# Minibinder design against a Pseudomonas DUF4145 domain-containing protein

The target is a DUF4145 domain-containing protein from Pseudomonas.

Target sequence: MEMDDLHPAASEFLSKHSSLFDKHFPPDLDDESMVLKAHLLLEAALRDFTSNLVAHPQHLDGARFRFTQVLSLAKALCPHDFGALNDLVWTCAKHLNDLRNTMAHELEPDPSKIAKQQKVIVDVVNARRRANNTAPTDLRGALAYLFGSTHALFETVLSRMEAKPSE

Starting binder sequence: MTEKEKEAAKLLIIVLSALKKEINGFPTSNEKLEELRKELREVLKAAGNNPKVTYLYAISEAMIYIIIKLQQ

Predicted starting complex, target first:
């Protein structure tokens, strides 16, 4: 197989979302900005992923699905279950959405509730890192790890559909 | 980014490109994949507080995991 034998769609997913991560997730964001940016980046990945999995993606654009509906759709449509990797992505996406909702819908969110919601995400990621003999990390590292895992999963699923979708 | 972080990111980009082709091509033995996993952990340890390095490492780690799953 040639080194650069990538289909435009497969290349474009990882290239696109990697560029968005570089642009919008710089290392110096404060925690609130970091969570809000991470939620937007994850939503963009979920919407692109689901759009590539349906026959008529233009109907998703008009439907105005919220994050939880897009997440449920991604889980339902995803044709490959690699076990712990998929579980990490779905679980952290749910918890990130819960955390963002607390920040967006409460004028003065309880700092201990925010800290607990952040800890849930960090603990899920650190359990995965521990299983892979990798040192634990903080919220910023956990979100970066989540994005790498998510982008790898979605890129692989979409790439395999183009190459051998009916296997 | 420090020079060490730049070097780590460059290596991880090369590795992930090779892993993408491996998923669609010729499988590498689990022994070689475990050796690669160990090397990538050292790269991460040297530069791991940088989010870009963590992101690239996680892509490569996930792709190794996927390759192993596909061979089962």
């Amino acid at each position: 197989m040639e080194m650069d034998d990538l289909h435009p769609a497969a290349s474009e997913f990882l290239s696109k979302h990697s560029s968005l991560f570089d642009k919008h997730f710089p290392p110096d964001l404060d925690d609130e900005s970091m969570v809000l940016k991470a939620h937007l980046l994850l939503e963009a990945a979920l919407r692109d992923f689901t759009s590539n999995l349906v026959a008529h993606p233009q109907h998703l654009d008009g439907a105005r699905f919220r994050f939880t509906q897009v997440l449920s759709l991604a889980k339902a449509l995803c044709p490959h279950d690699f076990g712990a990797l998929n579980d990490l992505v779905w679980t952290c996406a749910k918890h990130l959405n819960d955390l963002r909702n607390t920040m967006a819908h409460e004028l003065e969110p309880d700092p201990s509730k925010i800290a607990k919601q952040q800890k849930v995400i960090v603990d899920v990621v650190n359990a995965r890192r521990r299983a892979n003999n990798t040192a634990p990390t903080d919220l910023r590292g956990a979100l970066a790890y989540l994005f790498g895992s998510t982008h790898a999963l979605f890129e692989t699923v979409l790439s395999r559909m183009e190459a051998k979708p009916s296997e | 980014m420090t020079e060490k972080e730049k070097e780590a990111a460059k290596l991880l980009i090369i590795v992930l490109s090779a892993l993408k082709k491996e998923i669609n091509g010729f499988p590498t033995s689990n022994e070689k994949l475990e050796e690669l996993r160990k090397e990538l952990r050292e790269v991460l340890k040297a530069a791991g507080n940088n989010p870009k390095v963590t992101y690239l490492y996680a892509i490569s780690e996930a792709m190794i995991y996927i390759i192993i799953k596909l061979q089962q």

All structures and outcomes here are computed predictions, and no affinity has been measured.

Round 1. The predicted binding call for F26L + A62S is no change from the starting design. Binder position 26 lies in a loop and makes no lasting contact with the target as either residue. In helix 3, serine rests against target L85 just as alanine does, which suggests room for an added hydroxyl. Neither substitution is kept.

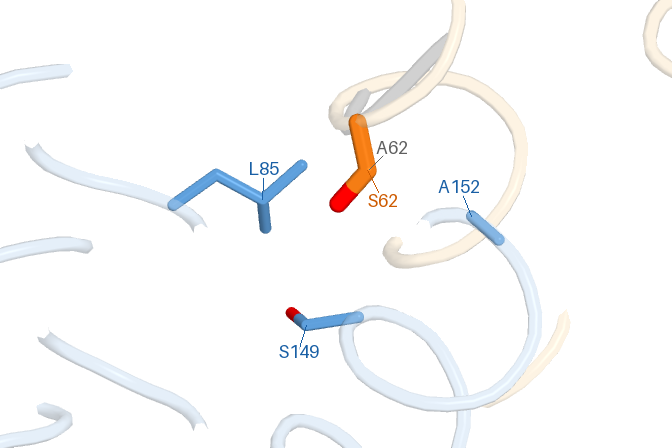
A62S beside target L85, S149 and A152, with the old side chain in gray, the new one in orange and target residues in blue. The close-ups each come from a single predicted structure, whose polar contacts are dashed; the text counts only contacts that most of the models share.

Round 2. Judged against the best design so far, Y55F is predicted to confer no change in binding. In binder helix 3, the tyrosine sits among target S18, F21, F147, G148 and H151 and hydrogen-bonds to H151. Phenylalanine gives up that bond but keeps the same neighbors, so the ring probably matters more than its hydroxyl. Y55 stays.

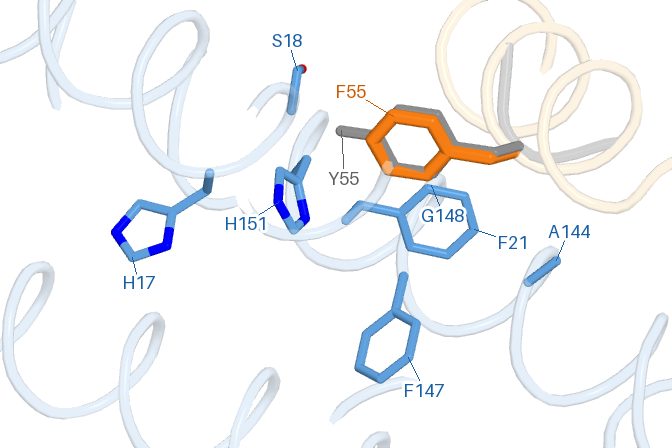
Y55F with target S18, F21, F147, G148 and H151.

Round 3. Taken together, K20R + I59Q appear to favor binding in the model. In binder helix 1, arginine retains the lysine's contact with target L14 and adds a salt bridge to target E155. In helix 3, glutamine touches target A152 as well as the G148 that isoleucine meets. The gain comes even though binder Y57 and E61 lose hydrogen bonds to target T134 and Y145. The new charge pair is a plausible cause, but neither substitution is tested alone. Both are carried forward.

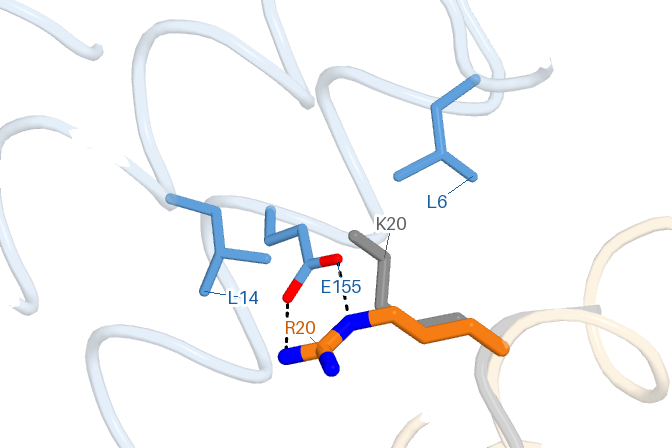
K20R with target L6, L14 and E155.

Round 4. With K52R, the complex is predicted to hold as before. Lysine and arginine at this helix 3 position both lie against target D22 and form a salt bridge with it. Either positive side chain seems to serve the aspartate equally well, and the binder keeps K52.

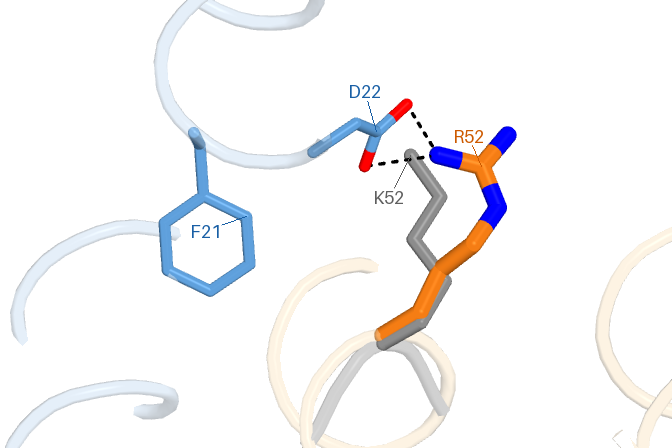
K52R next to target F21 and D22.

Round 5. N24A + L44R leave the binder's predicted hold on the target as it was. N24, in helix 1, only grazes target L6 and S159, so alanine has little to lose. In helix 2, L44 touches target T134, whereas arginine hydrogen-bonds to T134 and to the backbone of target N132 and N133. Binder R41 meanwhile loses its contacts with those same residues, so one arginine may simply be replacing another. The pair is dropped.

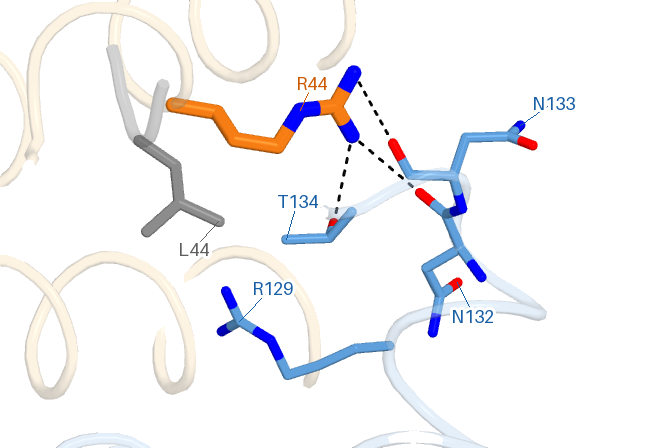
L44R with target R129, N132, N133 and T134.

Round 6. For M63L, the computed binding call is no change. Methionine and leucine at this position in binder helix 3 both meet target A152. A small nonpolar patch like this can apparently be covered by either a flexible or a branched hydrophobic side chain. M63 remains.

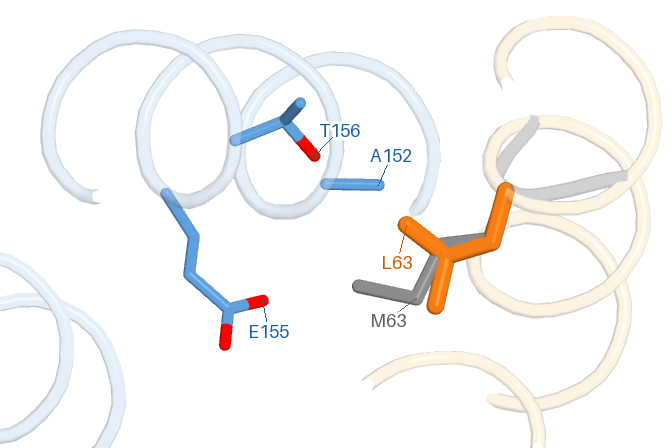
M63L near target A152, E155 and T156.

Round 7. Compared with the best design so far, P51E confers no predicted change in binding. The proline, in binder helix 3, lies against target F25 and P27. Glutamate keeps P27, lets go of F25 and forms a salt bridge with target R140, while binder R41 and L44 lose touch with target T134. These gains and losses may cancel, and P51 is retained.

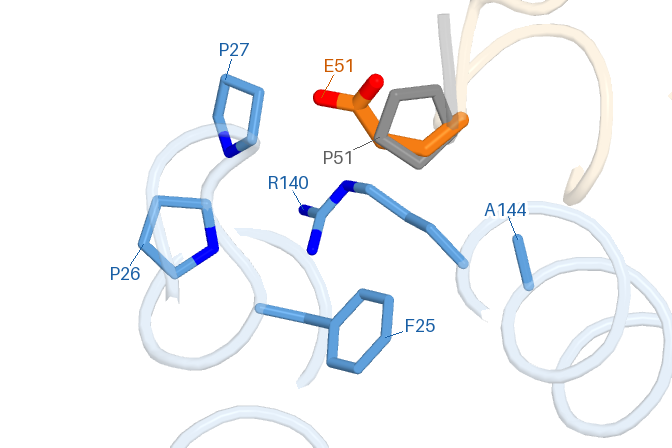
P51E with target F25, P27 and R140.

Round 8. As a pair, K52L + A58L appear to disfavor binding strongly in the model. Both are in binder helix 3. L52 still touches target D22 but cannot form the salt bridge. A58 fits against target Y145 and G148, whereas leucine meets A144 and Y145 and loses G148. Binder R41 also comes away from target N132 through T134. A glycine lets a partner helix approach closely, so extra bulk there could be costly, but so could the missing charge. Both are discarded.

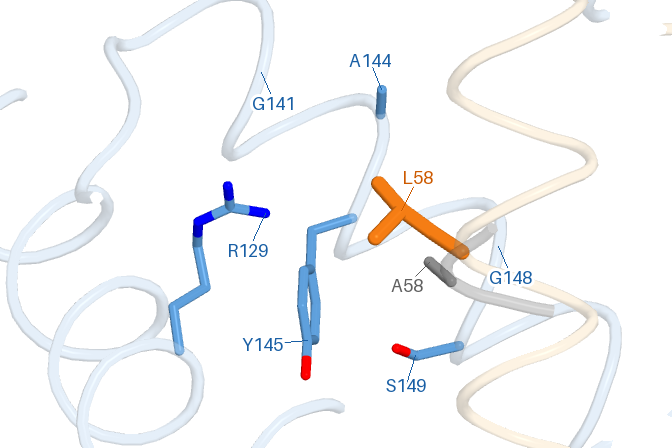
A58L with target A144, Y145, G148 and S149.

Round 9. With A58S, the modelled complex stays as strong as before. Serine preserves the alanine's contacts with target Y145 and G148, and adds hydrogen bonds to the S149 side chain and the backbone of Y145 and S149. It seems small enough to fit, though its new bonds may only repay the cost of taking a hydroxyl out of water. The binder keeps A58.

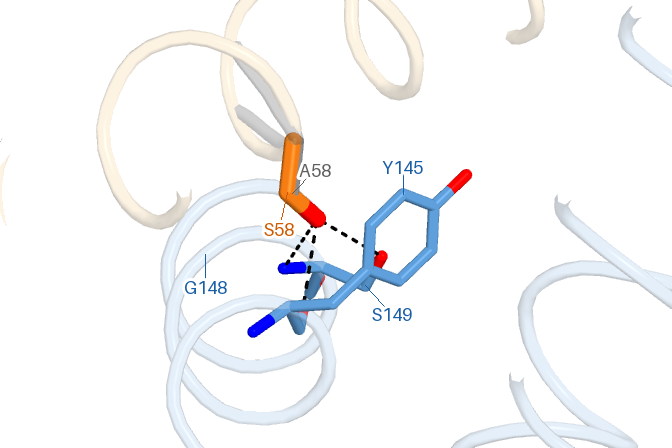
A58S with target Y145, G148 and S149.

Round 10. P51N leaves the predicted grip on the target unchanged. Asparagine keeps the proline's contact with target F25, loses P27, and hydrogen-bonds to R140 and the F25 backbone. Nearby, binder N49 picks up hydrogen bonds to target T137, D138 and R140, while binder R41 and L44 leave target T134. As with glutamate, this site accepts polar contacts without rewarding them. P51 stays.

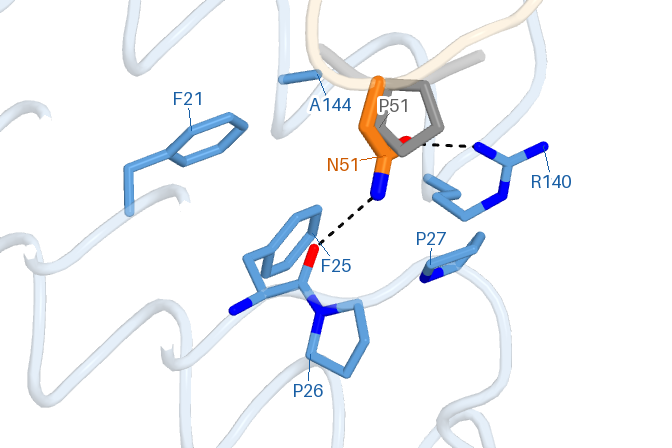
P51N with target F25, P27 and R140.

Round 11. The predicted binding call for A58Y + L70F is a loss. Tyrosine at binder position 58 keeps target Y145 but gives up G148, reaching instead to hydrogen-bond with target R129. Near the end of helix 3, F70 adds target T156 to the leucine's contacts with F82 and R160. Both large residues tried at 58 lose G148, which hints at a size limit, although each comes with a second substitution. Neither change is kept.

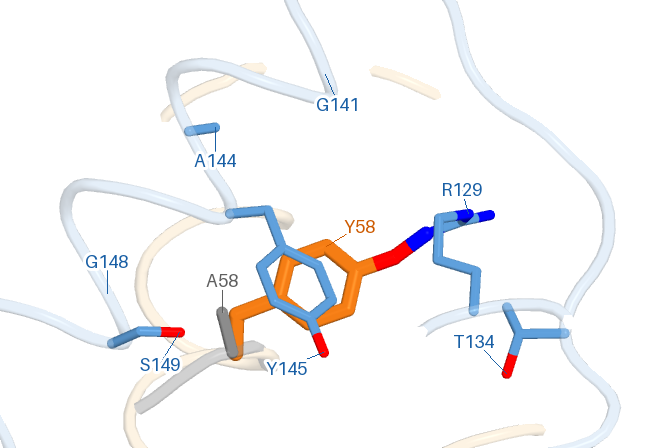
A58Y with target R129, Y145 and G148.

Round 12. Judged against the best design so far, L16R is predicted to confer improved binding. In that design, L16 in binder helix 1 has no stable contact with the target. Arginine lies against target L14 and forms a salt bridge with E155, a site that suits a long aliphatic stem with a positive tip. Its neighbors adjust: binder R20 shifts from target L14 and E155 toward L6, L19 meets target T156, and I23 moves from T156 to R160. L16R is carried forward.

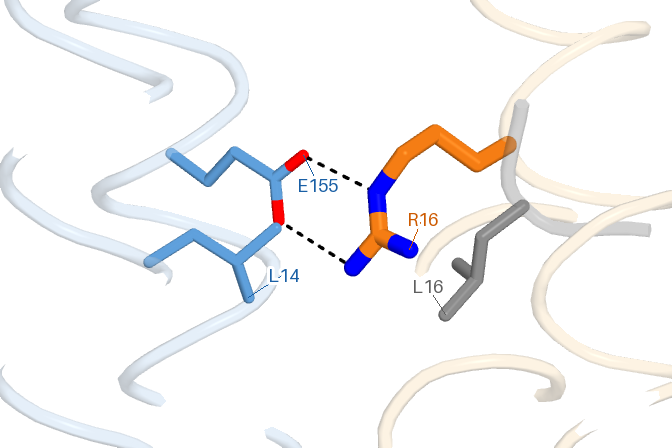
L16R with target L14 and E155, the old binder overlaid on the new pose.

Round 13. In combination, N24R + A62G appear to disfavor predicted binding severely. Beforehand, binder N24 only brushes target M3, and A62 rests on target L85. The variant cannot be placed on the target with confidence, so there are no new contacts to explain the result. Glycine removes the side chain facing L85 and could destabilize helix 3, but the arginine may also be responsible. Both are rejected.

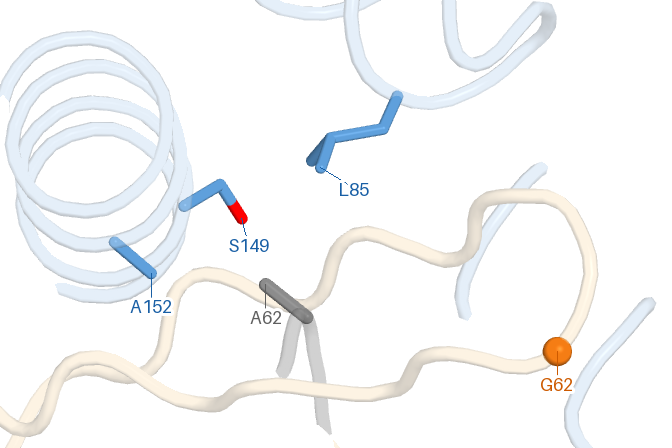
A62G with target L85, S149 and A152, the variant overlaid on the earlier design's pose.

Round 14. Owing to L70F, this time alone, the modelled complex weakens. Phenylalanine keeps the leucine's contact with target F82 and adds R160. In helix 1, however, binder R16 loses its salt bridge to target E155, R20 moves back toward E155, and L19 leaves target T156. The larger ring may disturb how helix 1 sits, and it could also have contributed to the loss in round 11. L70 stays.

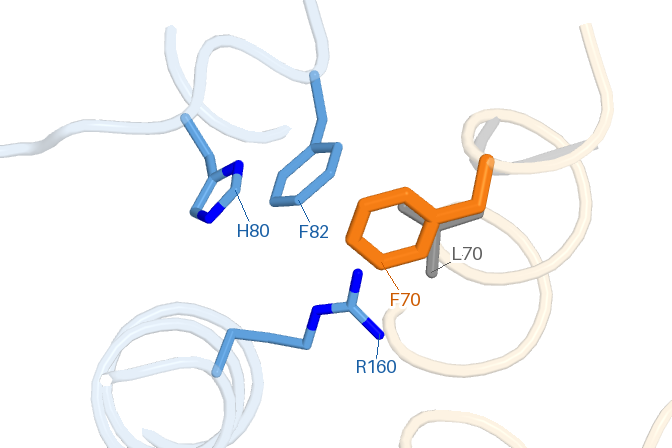
L70F with target H80, F82 and R160.

Round 15. L44H + K69I leave the binder's expected hold where it was. In helix 2, histidine maintains the leucine's contact with target T134 and adds a hydrogen bond to the backbone of A135. In helix 3, isoleucine meets target F82 as lysine does, while binder Y65 loses its packing against that ring. The charge at 69 looks dispensable, but the pair offers no advantage and is dropped.

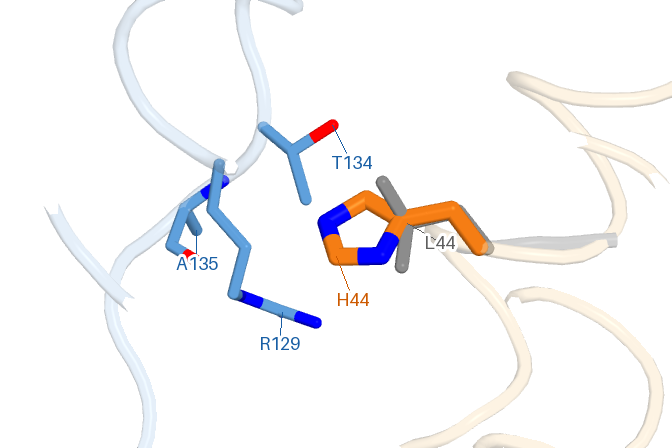
L44H with target R129, T134 and A135.

Round 16. For R16M + Q59S, the computed binding call is a loss. Methionine at binder position 16 holds neither target L14 nor E155, so the arginine's salt bridge disappears. At 59, serine hydrogen-bonds to the backbone of target G148 but no longer reaches A152 as glutamine does. Either change could account for the result, and the binder keeps R16 and Q59.

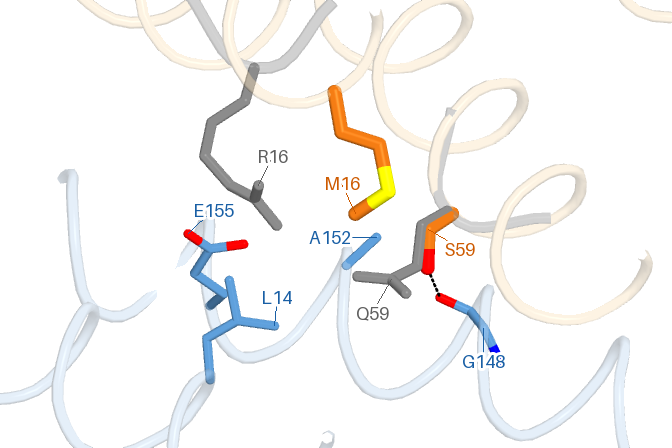
R16M + Q59S with target L14, G148, A152 and E155.

Round 17. Relative to the best design so far, R16H is predicted to confer diminished binding. Histidine is shorter than arginine and mostly uncharged at neutral pH, and it only skims target L14 and E155. Binder R20 returns to E155 and I23 to target T156, without making up the loss. This single substitution supports the inference that position 16 benefits from reach and positive charge. R16 is retained.

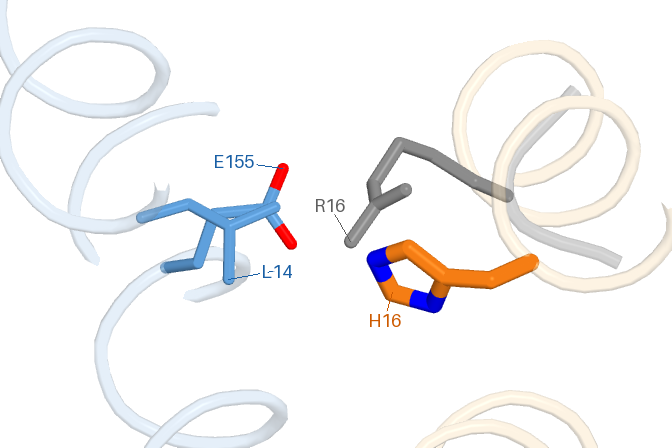
R16H with target L14 and E155.

Round 18. Taken together, R16L + Q59E appear to disfavor binding in the model. Returning binder position 16 to leucine removes its contacts with target L14 and E155, undoing the substitution from round 12. Glutamate at 59 keeps the glutamine's contacts with target G148 and A152 but brings a negative charge close to E155. Repulsion may add to the cost, though the reversion alone could explain a loss. Neither is kept.

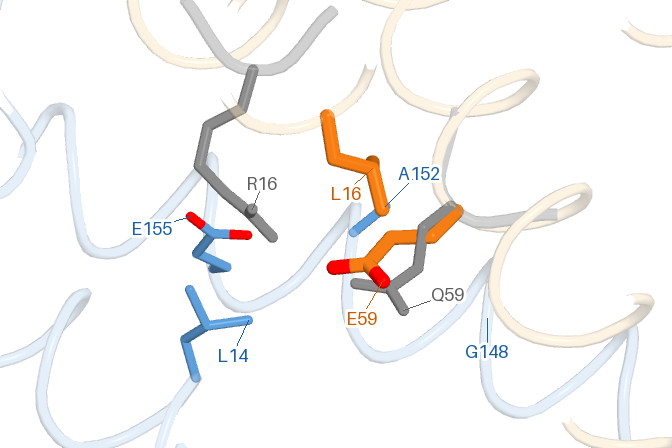
R16L + Q59E with target L14, G148, A152 and E155.

Round 19. P51G + Y57N leave the predicted hold on the target looser. Both lie in binder helix 3. Glycine gives up the proline's contacts with target F25, P27 and R140 and only grazes F21 and A144. Asparagine loses the tyrosine's hydrogen bond to target T134 and finds no lasting partner. The salt bridge from binder R16 to target E155 also disappears. Shortening both side chains may let the binder shift, but their effects cannot be separated. The pair is discarded.

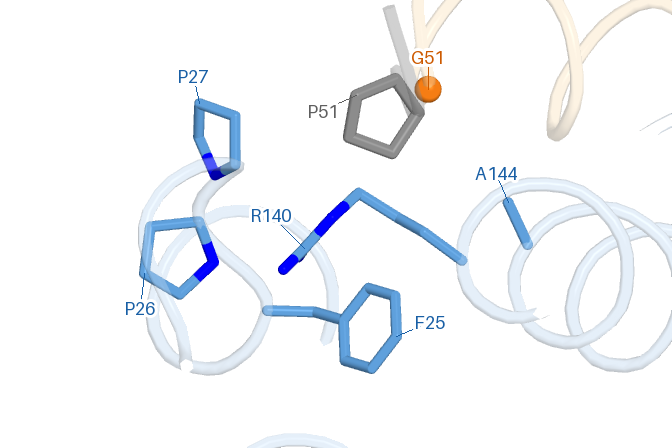
P51G with target F25, P27, R140 and A144.

The best design overall comes from round 12 and carries L16R + K20R + I59Q. Its interface is modelled with confidence, and it is predicted to bind better than the starting design.

Final binder sequence: MTEKEKEAAKLLIIVRSALRKEINGFPTSNEKLEELRKELREVLKAAGNNPKVTYLYAQSEAMIYIIIKLQQ

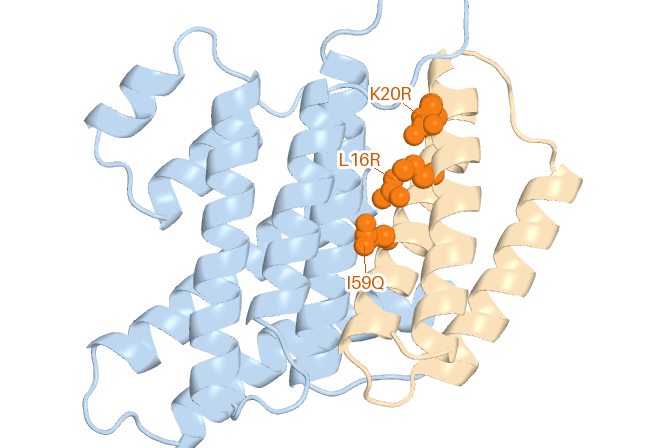
The final complex, with the target in pale blue, the binder in pale orange and the side chains that differ from the start as orange spheres.

The predictions favor a binder whose helix 3 lies close against the target. An aromatic ring at binder position 55, tyrosine or phenylalanine, sits among target F21, F147 and H151. Alanine or serine suits 58, opposite target Y145 and G148, and also 62, opposite target L85. Methionine or leucine at 63 covers target A152, while binder Y65, I66, K69 and L70 gather around target F82. Lysine or arginine at 52 pairs with target D22. Binder T54 and E61 meet target Y145, though neither is varied here.

The clearest predicted gain comes from arginine at binder position 16, reaching past target L14 to E155. R20 and Q59 are favored as a pair. Positions 44 and 51 tolerate several polar side chains, but their extra hydrogen bonds and salt bridges bring no predicted benefit.

The predictions argue against histidine or a nonpolar residue at 16, and against phenylalanine at 70. With less certainty, since these changes come only in pairs, they also disfavor bulk at 58, loss of the charge at 52, arginine at 24, glycine at 51 or 62, asparagine at 57, and serine or glutamate at 59.